Engineer: The target is a predicted plasmodesmata callose-binding protein from flowering plants, and the sequence may be only one domain of it. Proteins of this family bind callose, a polysaccharide, at the channels that join plant cells. The binder is a 69-residue minibinder made of three helices.

Target: MHKGLAFCLLLSLSICNLIPPSMARNGVVTMELWCVAKNNAEDAQLQSALDWACGAGGADCSPIQQGGPCYDSTDIQNTASYVFNDYFLKHGMTDESCNFDNTAALTSLNPSYNKCKFPSR

Starting binder: QEEYTPEDFGVVFRQLDKGLEAKKGKHKRARRRIKREVKRVKRLYERGEGFRRVLMRFLLRLLRELRAL

Predicted structure:
């Protein structure tokens, strides 16, 4: 019970710290952007887009292969996101380069996980 | 006043899931508490609760707590 109360107090402190990331960075606002799989994209659509990006799309998919730092056999959204972001950075970071049949979207939050570090500009 | 997007929520949620998986077998009580709160906030966010910015800041706090373990 006491630890649950402390957790609720942390929630209250989080409410007091409601400053958007861009507003909390006074001075030059530099927004890093990543291209990631949409939260609700269907796995089959993501797989098809991932296969295209790795093949004809020319993205570097070696990091998501078994043994690579971005390998994740349980979450296609993480692996597709890495490949989508690689493609996005190589193709001018345009809206069109972050589409993948409407399975991708931009985020300003760093999507890196475990040993998988997502590059940005 | 910027609003967080569904993709921003997904990024934080997936990072929380991976962090909890990596600490499997360690800090069981803390992991259970964090998992419960993530599940609660996910439901509130998906139901369109009017506190999306508050919910995202709370998720970011949970992520910091998880990384401190």
């Amino acid at each position: 019970m006491h630890k649950g109360l402390a957790f609720c107090l942390l929630l209250s402190l989080s409410i007091c710290n409601l400053i958007p990331p861009s507003m909390a960075r006074n001075g030059v606002v530099t927004m890093e952007l990543w291209c990631v799989a949409k939260n609700n994209a269907e796995d089959a659509q993501l797989q098809s887009a991932l296969d295209w990006a790795c093949g004809a799309g020319g993205a570097d998919c070696s990091p998501i292969q078994q043994g690579g730092p971005c390998y994740d056999s349980t979450d296609i959204q993480n692996t597709a996101s890495y490949v989508f972001n690689d493609y996005f950075l190589k193709h001018g970071m345009t809206d069109e380069s972050c589409n993948f049949d409407n399975t991708a979207a931009l985020t300003s939050l760093n999507p890196s996980y475990n040993k998988c570090k997502f590059p940005s500009r | 006043q910027e609003e967080y997007t569904p993709e921003d929520f997904g990024v934080v949620f997936r990072q929380l899931d991976k962090g909890l998986e990596a600490k499997k077998g360690k800090h069981k009580r803390a992991r259970r508490r964090i998992k419960r709160e993530v599940k609660r906030v996910k439901r509130l966010y998906e139901r369109g609760e009017g506190f999306r910015r508050v919910l995202m800041r709370f998720l970011l706090r949970l992520l910091r707590e998880l990384r401190a373990l």

What does the site look like?

Analyst: It mixes strand residues with loops. Helix 1 of the binder makes the main contacts. Its E7 packs against target K38 and A105, D8 hydrogen-bonds to T107 and packs on L109, and V11 sits on T107 and P111. Further along, R14 hydrogen-bonds to Q77, Q15 to the backbone of N110 and S112, and K18 forms a salt bridge with D72, hydrogen-bonds to T74 and packs on Y113. All of this, outcomes included, is a structure prediction model's reading of the interface; none of it is a lab measurement.

Engineer: The starting design is the first incumbent. How would you characterise the impact of R to K at position 57 and R to H at position 61, both in helix 3, on the bound state?

Analyst: The bound state is predicted to be destabilised, so the incumbent stays. R57 only grazes target L18 and R61 has no steady contact. The variant yields no pose worth trusting, and contacts this thin don't explain the drop.

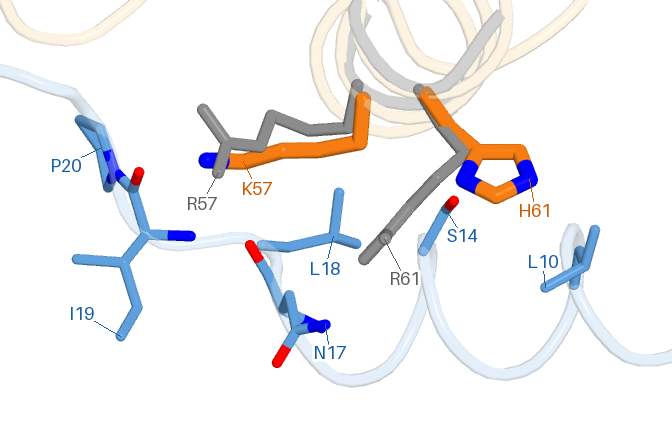
R57K and R61H on the earlier pose, with old side chains gray, new ones orange and target residues, including N17 and L18, blue. Throughout, dashed lines are the polar contacts of just the one model drawn; some don't hold up in repeat predictions, and the text doesn't count them.

Engineer: Does V to S at position 54 with R to K at position 57 help or hurt?

Analyst: Hurts, by a large predicted margin; the incumbent stays. V54, in helix 3, has no steady target contact, and R57 has just that glancing one. Swapping a nonpolar residue for a polar one may disturb the binder's own packing, but the two substitutions can't be separated.

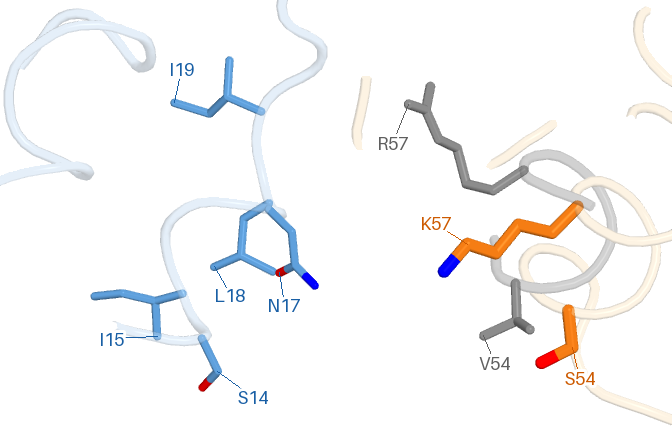
V54S and R57K, with target residues S14, N17 and L18 among those drawn.

Engineer: Label the G to E variant at position 19, near the end of helix 1, as gain, loss, or neutral with respect to binding.

Analyst: Loss, and a large one as modelled. The incumbent stays. G19 has no steady target contact to lose, and E19 comes without a reliable pose, so the contacts leave this unexplained.

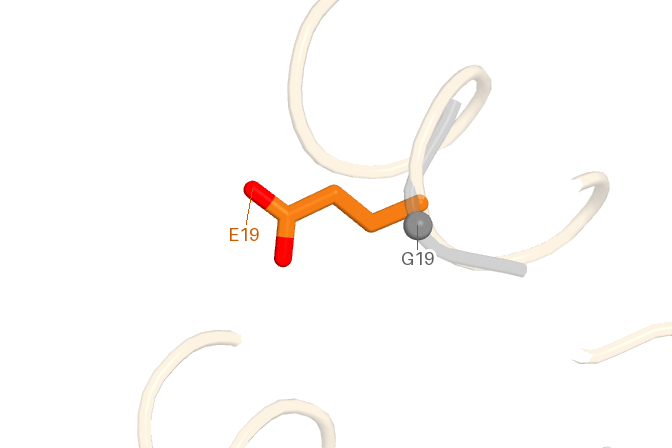
G19E on the earlier pose, where no target residue is close enough to be drawn.

Engineer: How would you characterise the impact of R to E at position 14 on the bound state?

Analyst: The bound state is strongly destabilised, according to the prediction, and R14 stays. This helix 1 arginine hydrogen-bonds to and packs on target Q77. The substitution reverses its charge, and the acidic D72 lies nearby, so repulsion is a plausible reason.

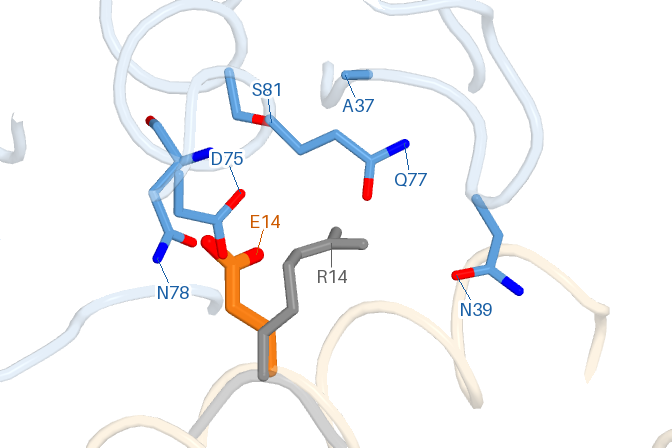
R14E on the earlier pose, with target residues N39, D75 and Q77 among those drawn.

Engineer: Does the trio of D to N at position 8, Q to V at position 15 and R to K at position 53 help or hurt?

Analyst: Hurts, with a large predicted loss; nothing is carried forward. In helix 1, D8 hydrogen-bonds to T107 and Q15 to the backbone of N110 and S112. R53, in helix 3, has no steady contact. Valine's side chain can't hydrogen-bond, which may matter at position 15, though the trio doesn't isolate it.

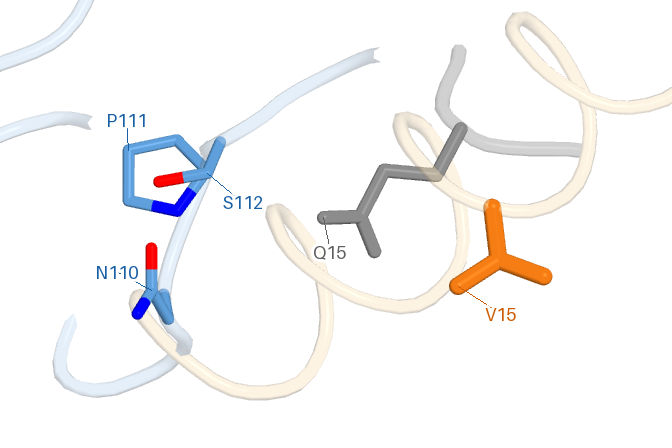
Q15V on the earlier pose, with target residues N110, P111 and S112.

Engineer: Label the variant with E to L at position 2, in the leading loop, and E to S at position 7, in helix 1, as gain, loss, or neutral.

Analyst: Loss, again predicted to be large, and the incumbent stays. E2 touches nothing steadily, while E7 packs on K38 and A105. Serine is smaller and uncharged, so it probably suits the lysine less well, but E2L could share the blame.

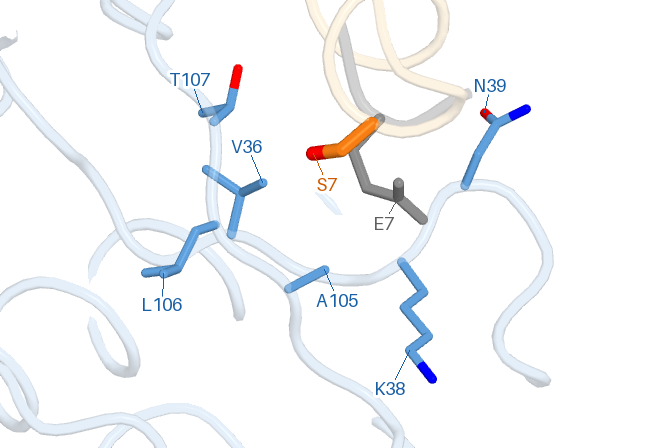
E7S on the earlier pose, with target residues K38, A105 and T107 among those drawn.

Engineer: How would you characterise the impact of R to L at position 29, in helix 2, and R to Y at position 61, in helix 3, on the bound state?

Analyst: The bound state is essentially unaltered in the prediction, so the incumbent is kept. Neither position has a steady target contact before or after, although the pose shifts. That fits two residues outside the main interface.

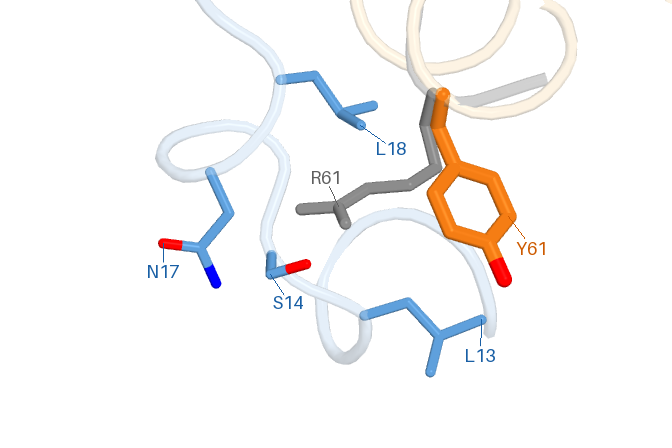
R61Y, with target residues L13, S14, N17 and L18.

Engineer: Does E to Y at position 7 help or hurt?

Analyst: Hurts, and the computed drop is large; E7 stays. This substitution is alone, so the loss belongs to it. Tyrosine is bulky and has no negative charge to set against K38, which likely costs the contact with K38 and A105.

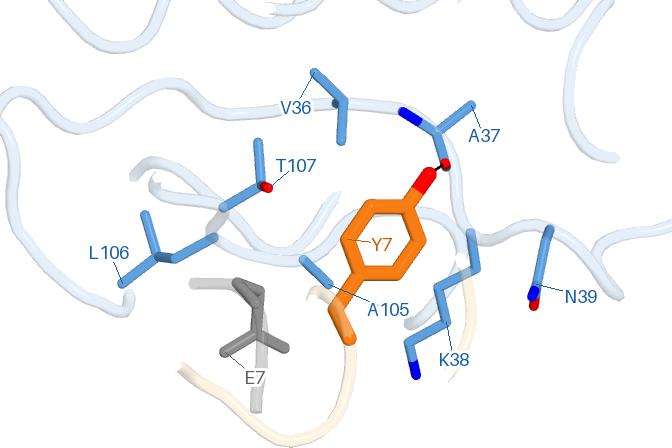
E7Y, with target residues V36, K38 and A105 among those drawn.

Engineer: Label the variant with R to W at position 40, in helix 2, and R to Y at position 57, in helix 3, as gain, loss, or neutral.

Analyst: Loss, a large one by prediction, and the incumbent holds. R40 has no steady target contact and R57 only brushes L18. The interface contacts don't account for a drop this size.

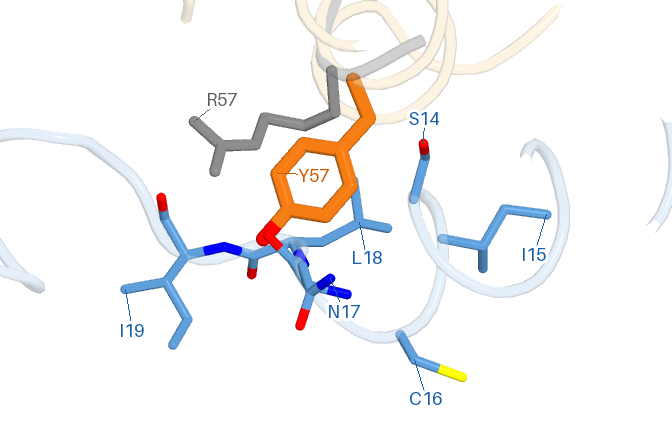
R57Y on the earlier pose, with target residues N17 and L18 among those drawn.

Engineer: How would you characterise the impact of R to Y at position 57 by itself?

Analyst: The bound state is predicted to be destabilised, plainly but less severely than with R40W alongside. The incumbent stays. The pose shifts and Y57 has no steady target contact. Losing one faint touch on L18 is weak grounds for an explanation.

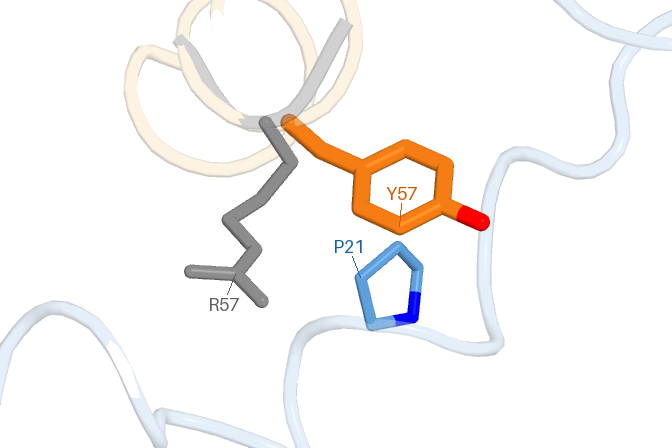
R57Y, with the old binder laid onto the new pose and target residue P21 drawn.

Engineer: Does F to M at position 58, also in helix 3, help or hurt?

Analyst: Hurts, plainly, in the model's view, so F58 remains for now. It has no steady target contact, and the variant's pose is unreliable. The contacts offer no reason.

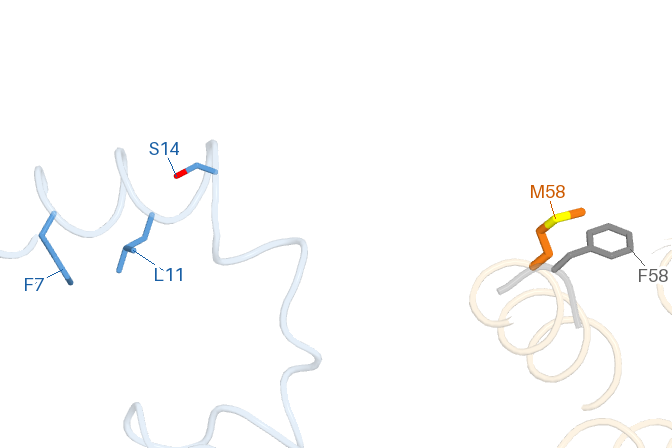
F58M, with target residues F7, L11 and S14.

Engineer: Label the variant with R to H at position 14 and R to M at position 57 as gain, loss, or neutral.

Analyst: Loss, predicted to be large; the incumbent stays. R14 is the one with a real contact, to Q77. Histidine is shorter and less reliably charged, which may weaken that contact, but R57M changes at the same time.

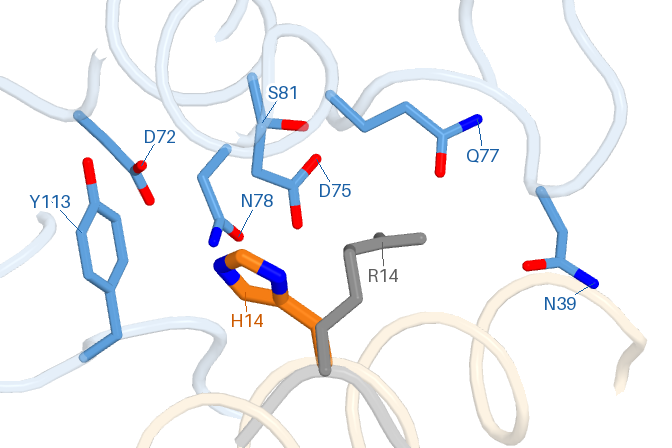
R14H on the earlier pose, with target residues D72, Q77 and Y113 among those drawn.

Engineer: How would you characterise the impact of P to G at position 6, D to S at position 8 and L to I at position 62?

Analyst: The bound state is strongly destabilised, as computed, and the incumbent stays. In helix 1, P6 lightly touches N39, while D8 bonds to T107 and packs on L109. L62, in helix 3, has no steady contact. Serine lacks aspartate's charge, a possible cause that the trio can't confirm.

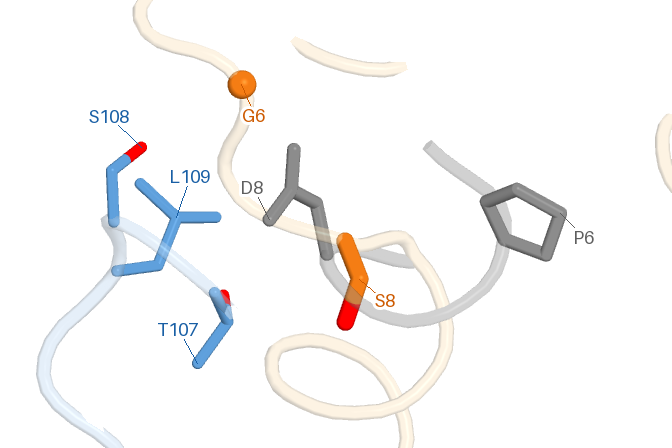
P6G and D8S on the earlier pose, with target residues T107, S108 and L109.

Engineer: Does V to L at position 12, K to I at position 18 and R to H at position 57 help or hurt?

Analyst: Hurts, with a large predicted loss, leaving the incumbent in place. V12, in helix 1, lightly touches L109. K18 matters more on paper, with its salt bridge to D72. Isoleucine can't form one, so K18I is a likely contributor, though not an isolated one.

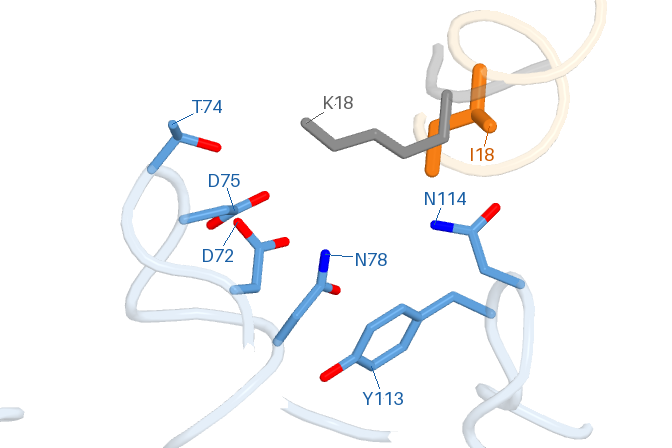
K18I, with target residues D72, D75 and Y113 among those drawn.

Engineer: Label the E to I variant at position 2 as gain, loss, or neutral.

Analyst: Gain, a plain one by prediction, and I2 joins the incumbent. The loop residue has no steady target contact before or after, so the contacts don't show why.

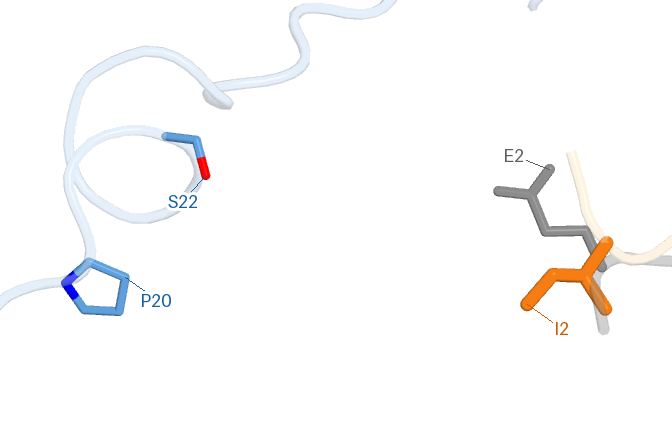
E2I, with target residues P20 and S22.

Engineer: On that background, how would you characterise the impact of G to E at position 19 with F to E at position 58?

Analyst: The bound state is predicted to be strongly stabilised, and both substitutions are carried forward. G19 barely reaches N114; E19's side chain hydrogen-bonds to that residue's backbone. The pose shifts, V11 gains packing on V36, and K18 gains a salt bridge with D75 while losing its bond to T74. E58 touches nothing steadily. E19's new bond may help, but G19E alone failed on the starting design, so the credit stays shared.

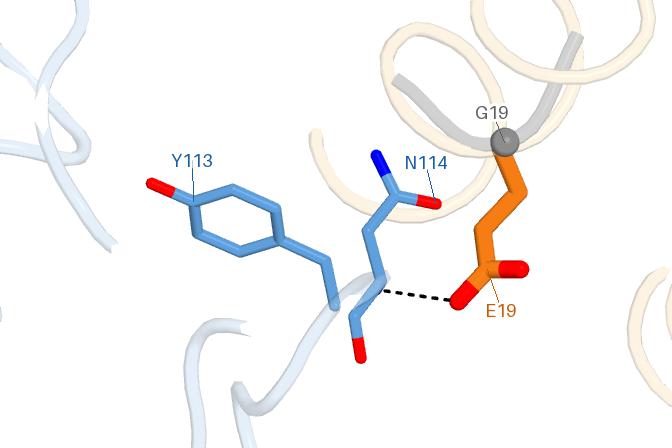
G19E, with target residues Y113 and N114.

Engineer: Does D to L at position 8, V to H at position 11 and E to Y at position 19 help or hurt?

Analyst: Hurts, and the modelled loss is large; the incumbent stays. All three helix 1 residues are in contact: D8 with T107 and L109, V11 with V36, T107 and P111, and E19 with N114's backbone. Polar histidine probably suits V11's nonpolar neighbours poorly, but no single substitution can be blamed.

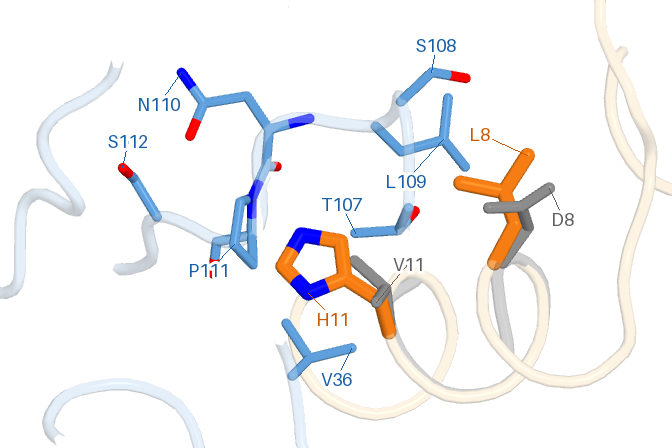
D8L and V11H on the earlier pose, with target residues V36, T107 and P111 among those drawn.

Engineer: Label the variant with Q to N at position 15, F to E at position 51, in a loop, and L to Q at position 60, in helix 3, as gain, loss, or neutral.

Analyst: Gain, plain in the prediction, and all three are carried forward. N15 keeps the side-chain bond to N110's backbone and the packing on P111, but gives up S112. E51 has no steady contact, and Q60 just grazes L109. V11 now also packs on L109, and E19 on N114. Asparagine's amide evidently still serves at position 15; which substitution brings the gain is unresolved.

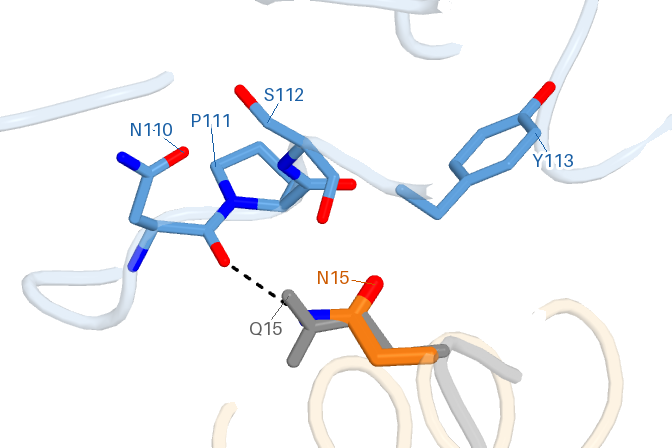
Q15N, with target residues N110, P111, S112 and Y113.

Engineer: How would you characterise the impact of E to L at position 19 on the bound state?

Analyst: The bound state is predicted to be strongly destabilised, so E19 stays. L19 has no steady target contact, and its side chain can't replace the hydrogen bond to N114's backbone. Packing also disappears between V11 and V36, N15 and P111, and K18 and D75. This single substitution supports E19's value in the present design.

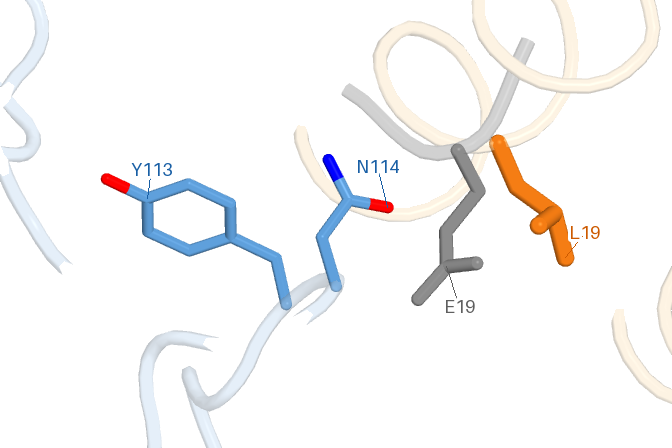
E19L, with target residues Y113 and N114.

Engineer: Which design stands as the overall best?

Analyst: The incumbent with E2I, Q15N, G19E, F51E, F58E and L60Q, predicted to be far better than the start.

Final binder: QIEYTPEDFGVVFRNLDKELEAKKGKHKRARRRIKREVKRVKRLYERGEGERRVLMRELQRLLRELRAL

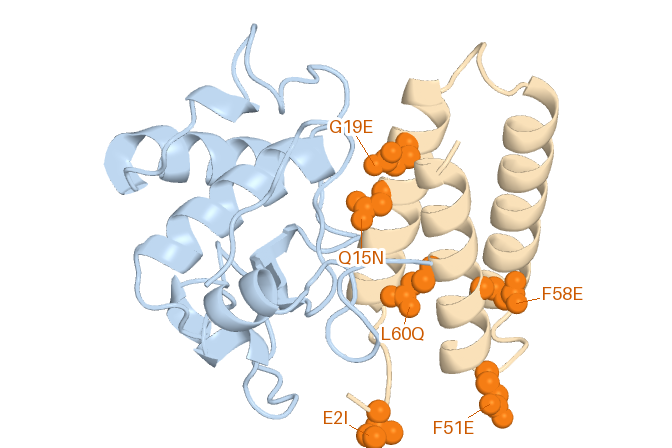
The whole final complex, with target pale blue, binder pale orange and the side chains that differ from the start as orange spheres.

Engineer: So what does this target want from a binder?

Analyst: The predictions favor a helix 1 with charge, polarity and nonpolar surface each in its place. Keep glutamate at position 7, by K38 and A105; both replacements lose, one of them alone. Keep a long, positive arginine at 14, which reaches N39 and Q77 in the final design; reversing its charge is costly. Position 19 favors glutamate for N114's backbone, at least in the later background.

Other lessons are less certain because substitutions came together. Aspartate at 8 looks worth keeping for T107 and L109, as does a small nonpolar residue at 11 for V36, T107, L109 and P111. Lysine at 18 suits D72 and D75. Position 15 seems to need a side-chain amide for N110's backbone: glutamine and asparagine both serve, while valine appears in a losing trio.

Avoid assuming that residues far from the interface are free to change. Every variant that alters R57 loses, though its contact is faint, and F58M loses while F58E sits in a winning pair. The contacts explain neither, nor the gain from E2I, so such positions are best tested one at a time.